The target is a putative leucine-rich repeat domain, L domain-containing protein from Rosa.

Target sequence: MELVTVLNIFTSIDFSCNRFNGSIPEKIGELKSLHALNLSNNALTGVVPSSLCNLSQLESLDLSKNKLSGQIPPALTKLTFLAFLNLSYNQLVGRIPSGAQFSTFDAASFKGNKGLWGLH

Starting nanobody binder, numbered sequentially: QVQLVETGGGLVQAGGSLRLSCAASGRFSSLNVMAWFRQAPGTEREFVALIFFNGFALYADSVKGRFVISRDNDKNMAYLQMNSLKSEDTAIYYCGAIEARLSGSRISLDNVDYWGQGTQVTVSS

Folding the sequences together gives this model.
Amino acid sequence: MELVTVLNIFTSIDFSCNRFNGSIPEKIGELKSLHALNLSNNALTGVVPSSLCNLSQLESLDLSKNKLSGQIPPALTKLTFLAFLNLSYNQLVGRIPSGAQFSTFDAASFKGNKGLWGLH
Amino acid sequence: QVQLVETGGGLVQAGGSLRLSCAASGRFSSLNVMAWFRQAPGTEREFVALIFFNGFALYADSVKGRFVISRDNDKNMAYLQMNSLKSEDTAIYYCGAIEARLSGSRISLDNVDYWGQGTQVTVSS
């Protein structure tokens, strides 16, 4: 049995409201069976990992109400099944990606990030 | 049935280090998540750190940069290396685990499947 086989069991993680700190590890991208990831309402810092683009089955992503910084990785536009996104109330900066599924998310998904700009 | 046994607690001076161990035994498929919680007198049990069996780890803000969680999947062990200890770290430390079979496809810290009985850590100033 390999680590990858065991990781393919998970389709949903809800770790919201847990006072987590530190950055979101790039290893999150190894949880390839994920359809839903909720890390909202914690004290997470650092960047939104671009490895999240490897979660090709992801339908729901909630990283809201943290202290995440940096730009939203443009690679997240590759998440073609993403139907729900919440990055609100962080310290994100730069242009909101405009391609693919990102054009379907309204302003509520990005509010509370003073440094973000774009068509939402 | 799964049993979690914590070891490694004790008395240590502020600024010191301790390493806690949690041994899982019994009948289980795999422990998706192993985690450490702690409870000081008069408080609710609070999250400290968790680790997936692929090494993906998350930490509470209160232990930022001071604690390191690790695991040995072959031995079904989790470890908590506690450095730069403060008097505020005094608590009973509990190991918790989420089993793949019981958790199914969904994982949440609100549904930890197994708890240990805890080990006391006391940090003297």
């Amino acid at each position: 049995m390999e680590l990858v086989t065991v990781l393919n069991i998970f389709t949903s993680i809800d770790f919201s409201c847990n006072r987590f700190n530190g950055s979101i590890p790039e290893k999150i991208g190894e949880l390839k069976s994920l359809h839903a990831l909720n890390l909202s309402n914690n004290a997470l810092t650092g960047v939104v990992p671009s490895s999240l683009c490897n979660l090709s089955q992801l339908e729901s992503l909630d990283l809201s109400k943290n202290k995440l910084s940096g730009q939203i990785p443009p690679a997240l536009t590759k998440l073609t099944f993403l139907a729900f996104l919440n990055l609100s109330y962080n310290q994100l900066v730069g242009r909101i990606p405009s391609g693919a599924q990102f054009s379907t998310f309204d302003a509520a998904s990005f509010k509370g990030n003073k440094g973000l700009w774009g068509l939402h | 049935q799964v049993q979690l046994v914590e070891t490694g607690g004790g008395l240590v001076q502020a600024g010191g280090s301790l390493r806690l161990s949690c041994a899982a035994s019994g009948r289980f498929s795999s422990l998706n998540v192993m985690a450490w919680f702690r409870q000081a007198p008069g408080t609710e049990r609070e999250f400290v750190a968790l680790i997936f069996f692929n090494g993906f780890a998350l930490y509470a803000d209160s232990v930022k940069g001071r604690f390191v969680i690790s695991r040995d999947n072959d031995k079904n062990m989790a470890y908590l290396q506690m450095n730069s200890l403060k008097s505020e770290d005094t608590a009973i430390y509990y190991c918790g685990a989420i089993e793949a079979r019981l958790s199914g496809s969904r994982i949440s810290l609100d549904n930890v499947d197994y708890w240990g009985q805890g080990t006391q850590v006391t940090v003297s100033s």

All structures and outcomes here are computed predictions, and none has been checked by experiment.

## Mutant 1

The starting binder is the first template, the design to beat. Its Tyr59, in CDR2, forms a backbone-to-backbone hydrogen bond with target Asn21. What consequence does Tyr59 to Asn have for binding?

Essentially none is predicted, and the template stays. Asn59 makes the same bond, which probably depends little on the side chain.

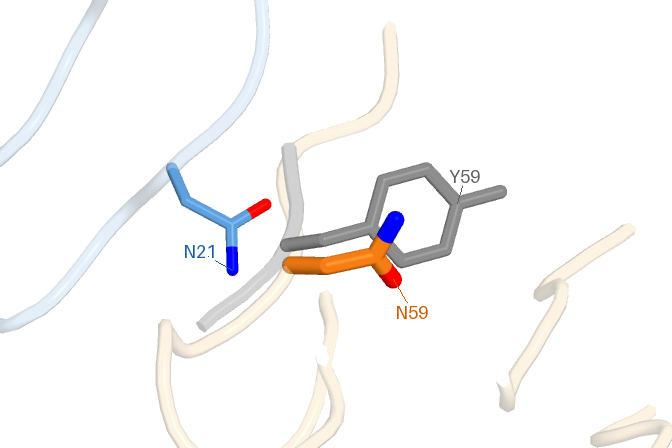
Tyr59 to Asn near target Asn21, with the old side chain gray, the new one orange and target residues blue. Only one of the repeated predictions is pictured each time, with dashes for its possible hydrogen bonds; only those that persist from model to model count as bonds in the text.

## Mutant 2

Binder Asn32 touches target Phe10, Leu58 touches target Phe15 and Phe20, and Leu109 touches those two and Asn18. How would you describe the combined impact of Asn32 to Arg, Leu58 to Ile and Leu109 to Ser?

Strongly negative, most likely, so all are dropped. No reliable binding arrangement emerges. Adding charge and removing nonpolar surface beside aromatic rings could both hurt, but no substitution can be singled out.

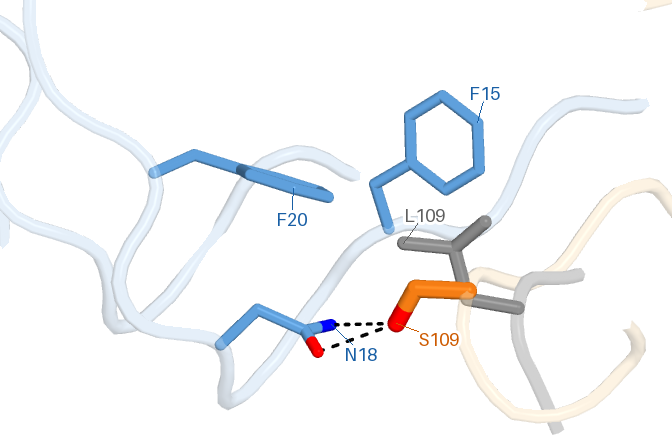
Leu109 to Ser beside target Phe15, Asn18 and Phe20.

## Mutant 3

Binder Leu50, in CDR2, rests against target Phe15 and Phe20. Is binding enhanced by Leu50 to Asn?

No, it is predicted to diminish, and leucine stays. The mutant cannot be placed on the target with confidence. Asparagine is similar in size, but its polar amide probably finds poor hydrogen-bonding partners among these rings.

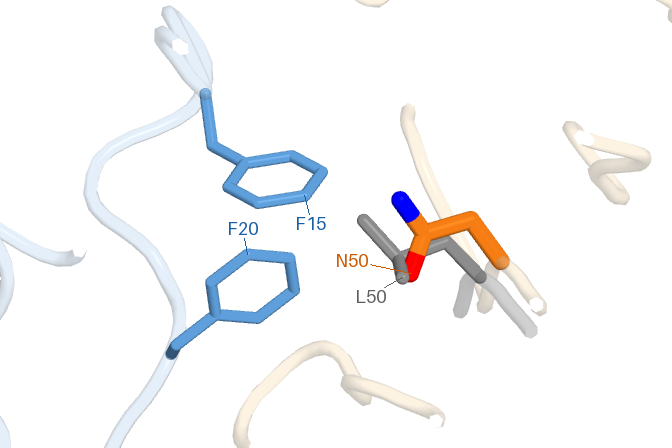
Leu50 to Asn beside target Phe15 and Phe20.

## Mutant 4

Binder Phe52 contacts target Phe10, Ile13, Phe15 and Leu31, and Tyr59 bonds to target Asn21. In CDR3, Ile107 touches target Phe10 and Phe15 and pairs its backbone with Ser12 and Asp14. Should you worry about combining Phe52 to Leu, Tyr59 to Asn and Ile107 to Leu?

No, binding is expected to improve, and this becomes the template. Leu52 retains only target Phe15, Leu107 adds target Ile13, and the backbone bonds survive. Several contacts elsewhere disappear, so the gain has no obvious explanation. Since Asn59 was neutral alone, one or both leucines may fit better.

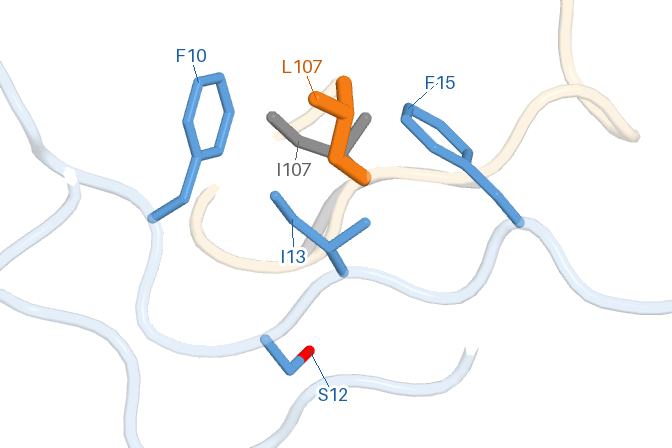
Ile107 to Leu among target Phe10, Ser12, Ile13 and Phe15.

## Mutant 5

Binder Leu58, in CDR2, now leans on target Phe20. What does Leu58 to Ser do to binding?

Predicted binding becomes much weaker, so the template is unchanged. The complex has no dependable structure. Small, polar serine presumably cannot cover the ring as leucine does.

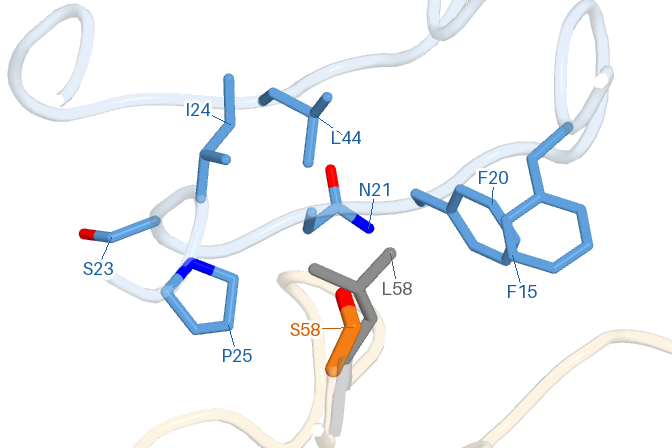
Leu58 to Ser, overlaid on the template's pose, near target Phe15, Phe20 and Pro25.

## Mutant 6

Binder Leu50 still lies against target Phe15 and Phe20. How would you describe the impact of Leu50 to Asp?

Severely negative in the model, and it is discarded. Again no convincing pose appears. Burying a charge against nonpolar rings is costly, which may explain a steeper drop than with neutral asparagine.

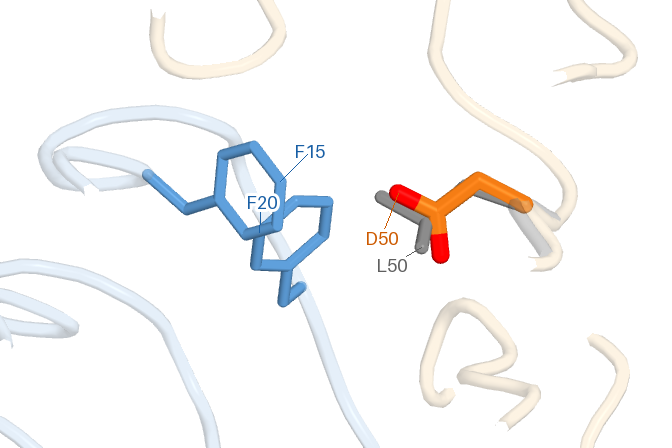
Leu50 to Asp, overlaid on the template's pose, beside target Phe15 and Phe20.

## Mutant 7

Binder Leu107 contacts target Phe10, Ile13 and Phe15, with backbone bonds to Ser12 and Asp14. Does Leu107 to Val enhance binding?

No, the prediction is essentially unaltered, and leucine remains. Val107 loses target Ile13 but keeps both rings and the backbone bonds. Binder Arg106 gives up its salt bridge to target Asp14 while touching Ser12 instead. Position 107 seems to accept several aliphatic shapes.

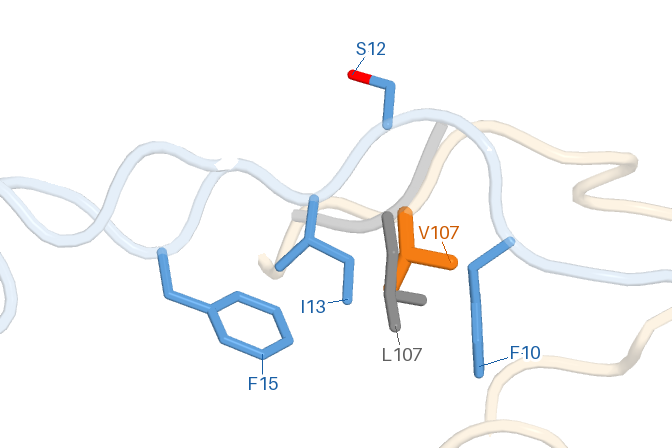
Leu107 to Val among target Phe10, Ser12, Ile13 and Phe15.

## Mutant 8

Binder Ser105, in CDR3, pairs its backbone with target Thr11 and Ser12. Is Ser105 to Val cause for concern?

No, it should greatly enhance predicted binding, and it gives the new template. The binder shifts: Val105 now pairs with target Ser12 and Asp14 and nestles against Phe10, Ile13 and Phe15, taking over some contacts from binder Leu107. Binder Leu102 gains a hydrogen bond to target Thr11. Valine is hydrophobic and favors extended backbones, so it probably suits both the nonpolar patch and the strand pairing.

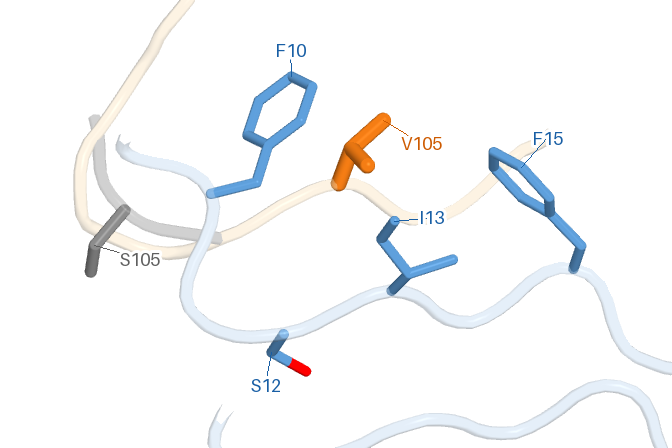
Ser105 to Val, with the old binder overlaid on the new pose, near target Phe10, Ser12, Ile13 and Phe15.

## Mutant 9

Binder Phe53 contacts target Asn8, Glu99 grazes target Phe10, and Leu102 makes a backbone hydrogen bond to target Thr11. What follows from Phe53 to Ser, Glu99 to Pro and Leu102 to Gln together?

Binding is computed to weaken sharply, and none is kept. Ser53 only brushes target Phe10, Pro99 has no stable contact, and Gln102 merely skims target Ile9. Lost nonpolar bulk or a proline-constrained CDR3 could be responsible, but these effects cannot be separated.

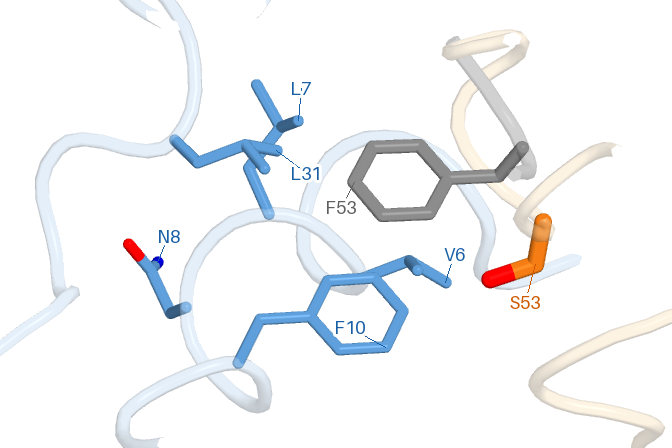
Phe53 to Ser near target Val6, Leu7, Asn8, Phe10 and Leu31.

## Mutant 10

Binder Phe56, in CDR2, sits against target Pro25, Lys27 and Ile28, at the start of a helix. How would you rate the impact of Phe56 to Gly?

Very negative, most likely, so phenylalanine stays. The mutant finds no well-defined position on the target. Glycine probably leaves this surface uncovered and may also loosen the loop.

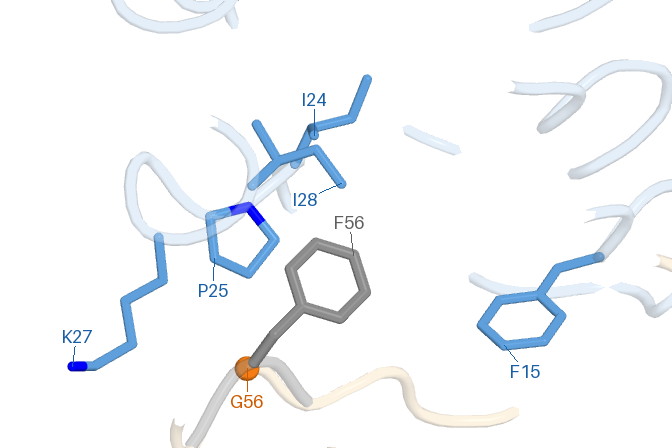
Phe56 to Gly, overlaid on the template's pose, near target Pro25, Lys27 and Ile28.

## Mutant 11

Binder Val33, in CDR1, touches target Phe10. Is binding enhanced by Val33 to Ile?

Yes, according to the prediction, and this mutant becomes the template. Ile33 keeps target Phe10 and also reaches Phe15, although binder Phe53 loses target Asn8. The extra carbon plausibly fills space beside the rings.

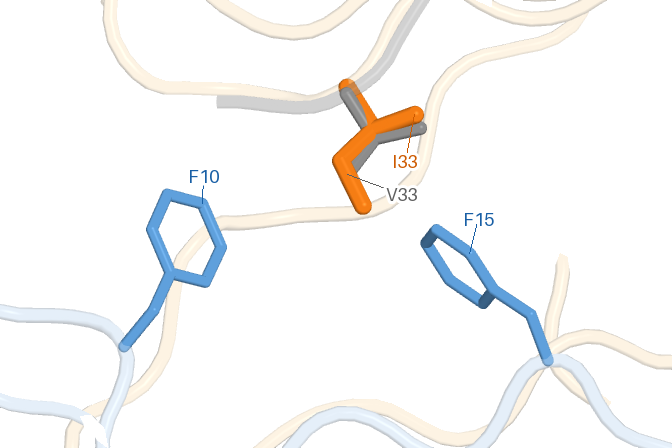
Val33 to Ile beside target Phe10 and Phe15.

## Mutant 12

Binder Asn59 bonds to the backbone of target Asn21, and Ala100 touches target Ile9. Binder Val105 contacts target Phe10 and Ile13 while pairing with Ser12 and Asp14. Should you worry about Asn59 to Tyr, Ala100 to Pro and Val105 to Ser together?

Yes, binding is predicted to worsen greatly, and the template stands. Tyr59 loses its bond, while Pro100 touches target Ile9 and Phe10. Ser105 keeps the backbone pairing but loses the nonpolar contacts. Given mutant 8, losing valine is a likely contributor, though it is not isolated here.

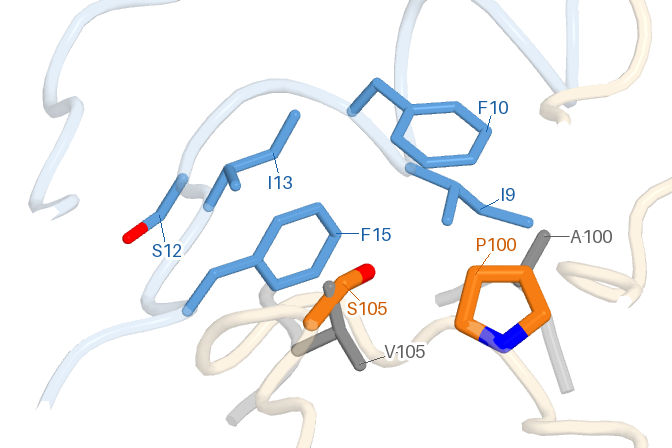
Val105 to Ser and Ala100 to Pro near target Ile9, Phe10, Ser12, Ile13 and Phe15.

## Mutant 13

Binder Leu50 remains against target Phe15 and Phe20. What consequence does Leu50 to Val have?

Modelled binding becomes stronger, and valine joins the template. Val50 touches the same rings. Binder Phe53 gains target Ile9, while binder Phe47 and Leu102 lose target Phe20 and Ile9, respectively. These contacts do not explain the gain. Unlike asparagine and aspartate, valine keeps the site nonpolar, and its compact shape may fit better than leucine's.

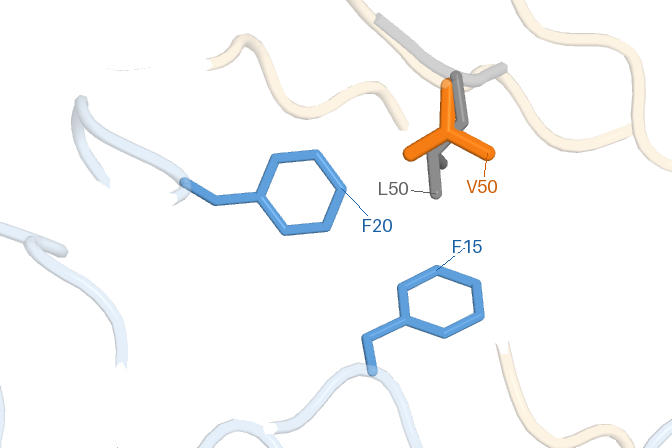
Leu50 to Val beside target Phe15 and Phe20.

## Mutant 14

Binder Ser103, in CDR3, only skims target Phe10, Thr11 and Ser12. How would you describe the impact of Ser103 to Ile?

Negligible, most likely, so serine is retained. Ile103 just brushes target Phe10 and Thr11. Extra hydrophobic bulk apparently offers little where it is not buried.

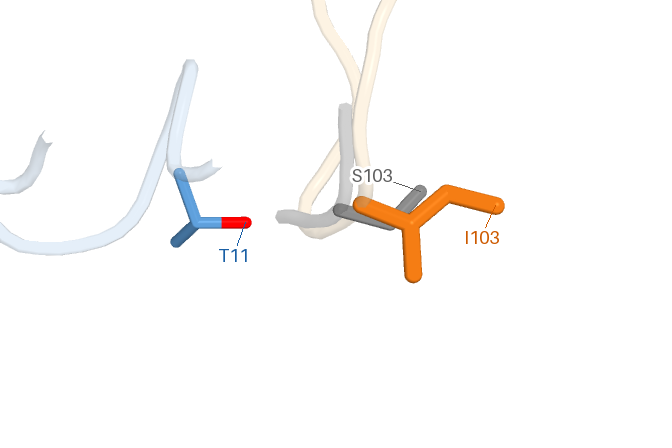
Ser103 to Ile near target Thr11.

## Mutant 15

Binder Phe53 now contacts target Val6, Ile9, Phe10 and Leu31. Binder Ala100 touches target Ile9, and Val105 retains its packing and backbone pairing. Is binding enhanced by combining Phe53 to Ser, Ala100 to Gly and Val105 to Ser?

No, it is predicted to fall steeply, and all are rejected. Ser53 and Ser105 barely reach the target, Gly100 makes no lasting contact, and binder Asn54 loses a hydrogen bond to target Lys27. Each substitution removes nonpolar surface, so the damage may be shared.

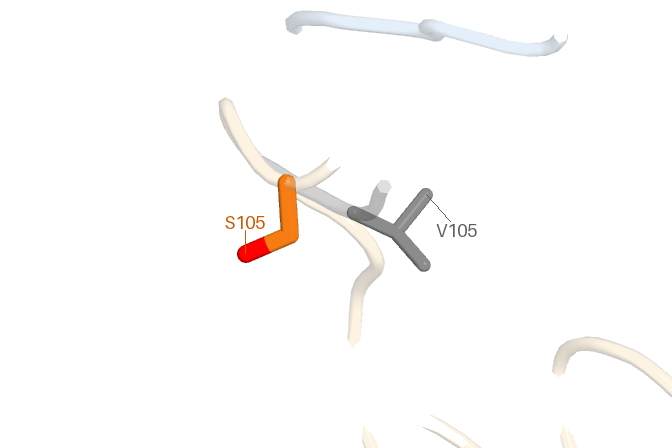
Val105 to Ser, with the old binder overlaid on the new pose and no target residue close enough to draw.

## What the target wants

The best design is mutant 13, with a confidently modelled interface and far better predicted binding than the start. It carries Val33 to Ile, Leu50 to Val, Phe52 to Leu, Tyr59 to Asn, Ser105 to Val and Ile107 to Leu.

Final sequence: QVQLVETGGGLVQAGGSLRLSCAASGRFSSLNIMAWFRQAPGTEREFVAVILFNGFALNADSVKGRFVISRDNDKNMAYLQMNSLKSEDTAIYYCGAIEARLSGVRLSLDNVDYWGQGTQVTVSS

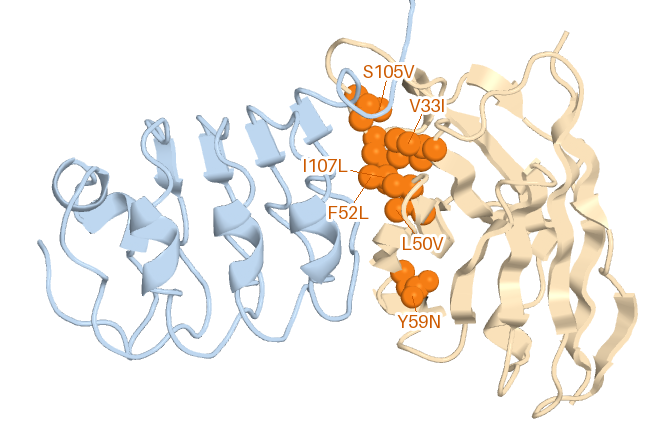
The final complex, with the target pale blue, the binder pale orange and side chains that differ from the start as orange spheres.

The predictions favor aliphatic side chains over target Phe10, Ile13, Phe15 and Phe20, supplied by binder Ile33, Val50, Leu52, Leu58, Val105 and Leu107. Valine at 105 brings the largest predicted gain. They also favor keeping binder Phe56 against target Pro25, Lys27 and Ile28, and probably Phe53, which was replaced only in combinations.

Backbone hydrogen bonds accompany this packing: binder Val105 and Leu107 pair with the target strand from Ser12 to Asp14, and binder Asn59 and Asp61 with target Asn21 and Arg19. Binder Arg106 adds a salt bridge to target Asp14. Binder positions 59 and 103 tolerate the alternatives tried alone.

The predictions argue against polar or charged residues at binder position 50, serine at 58 or 105, and glycine at 56.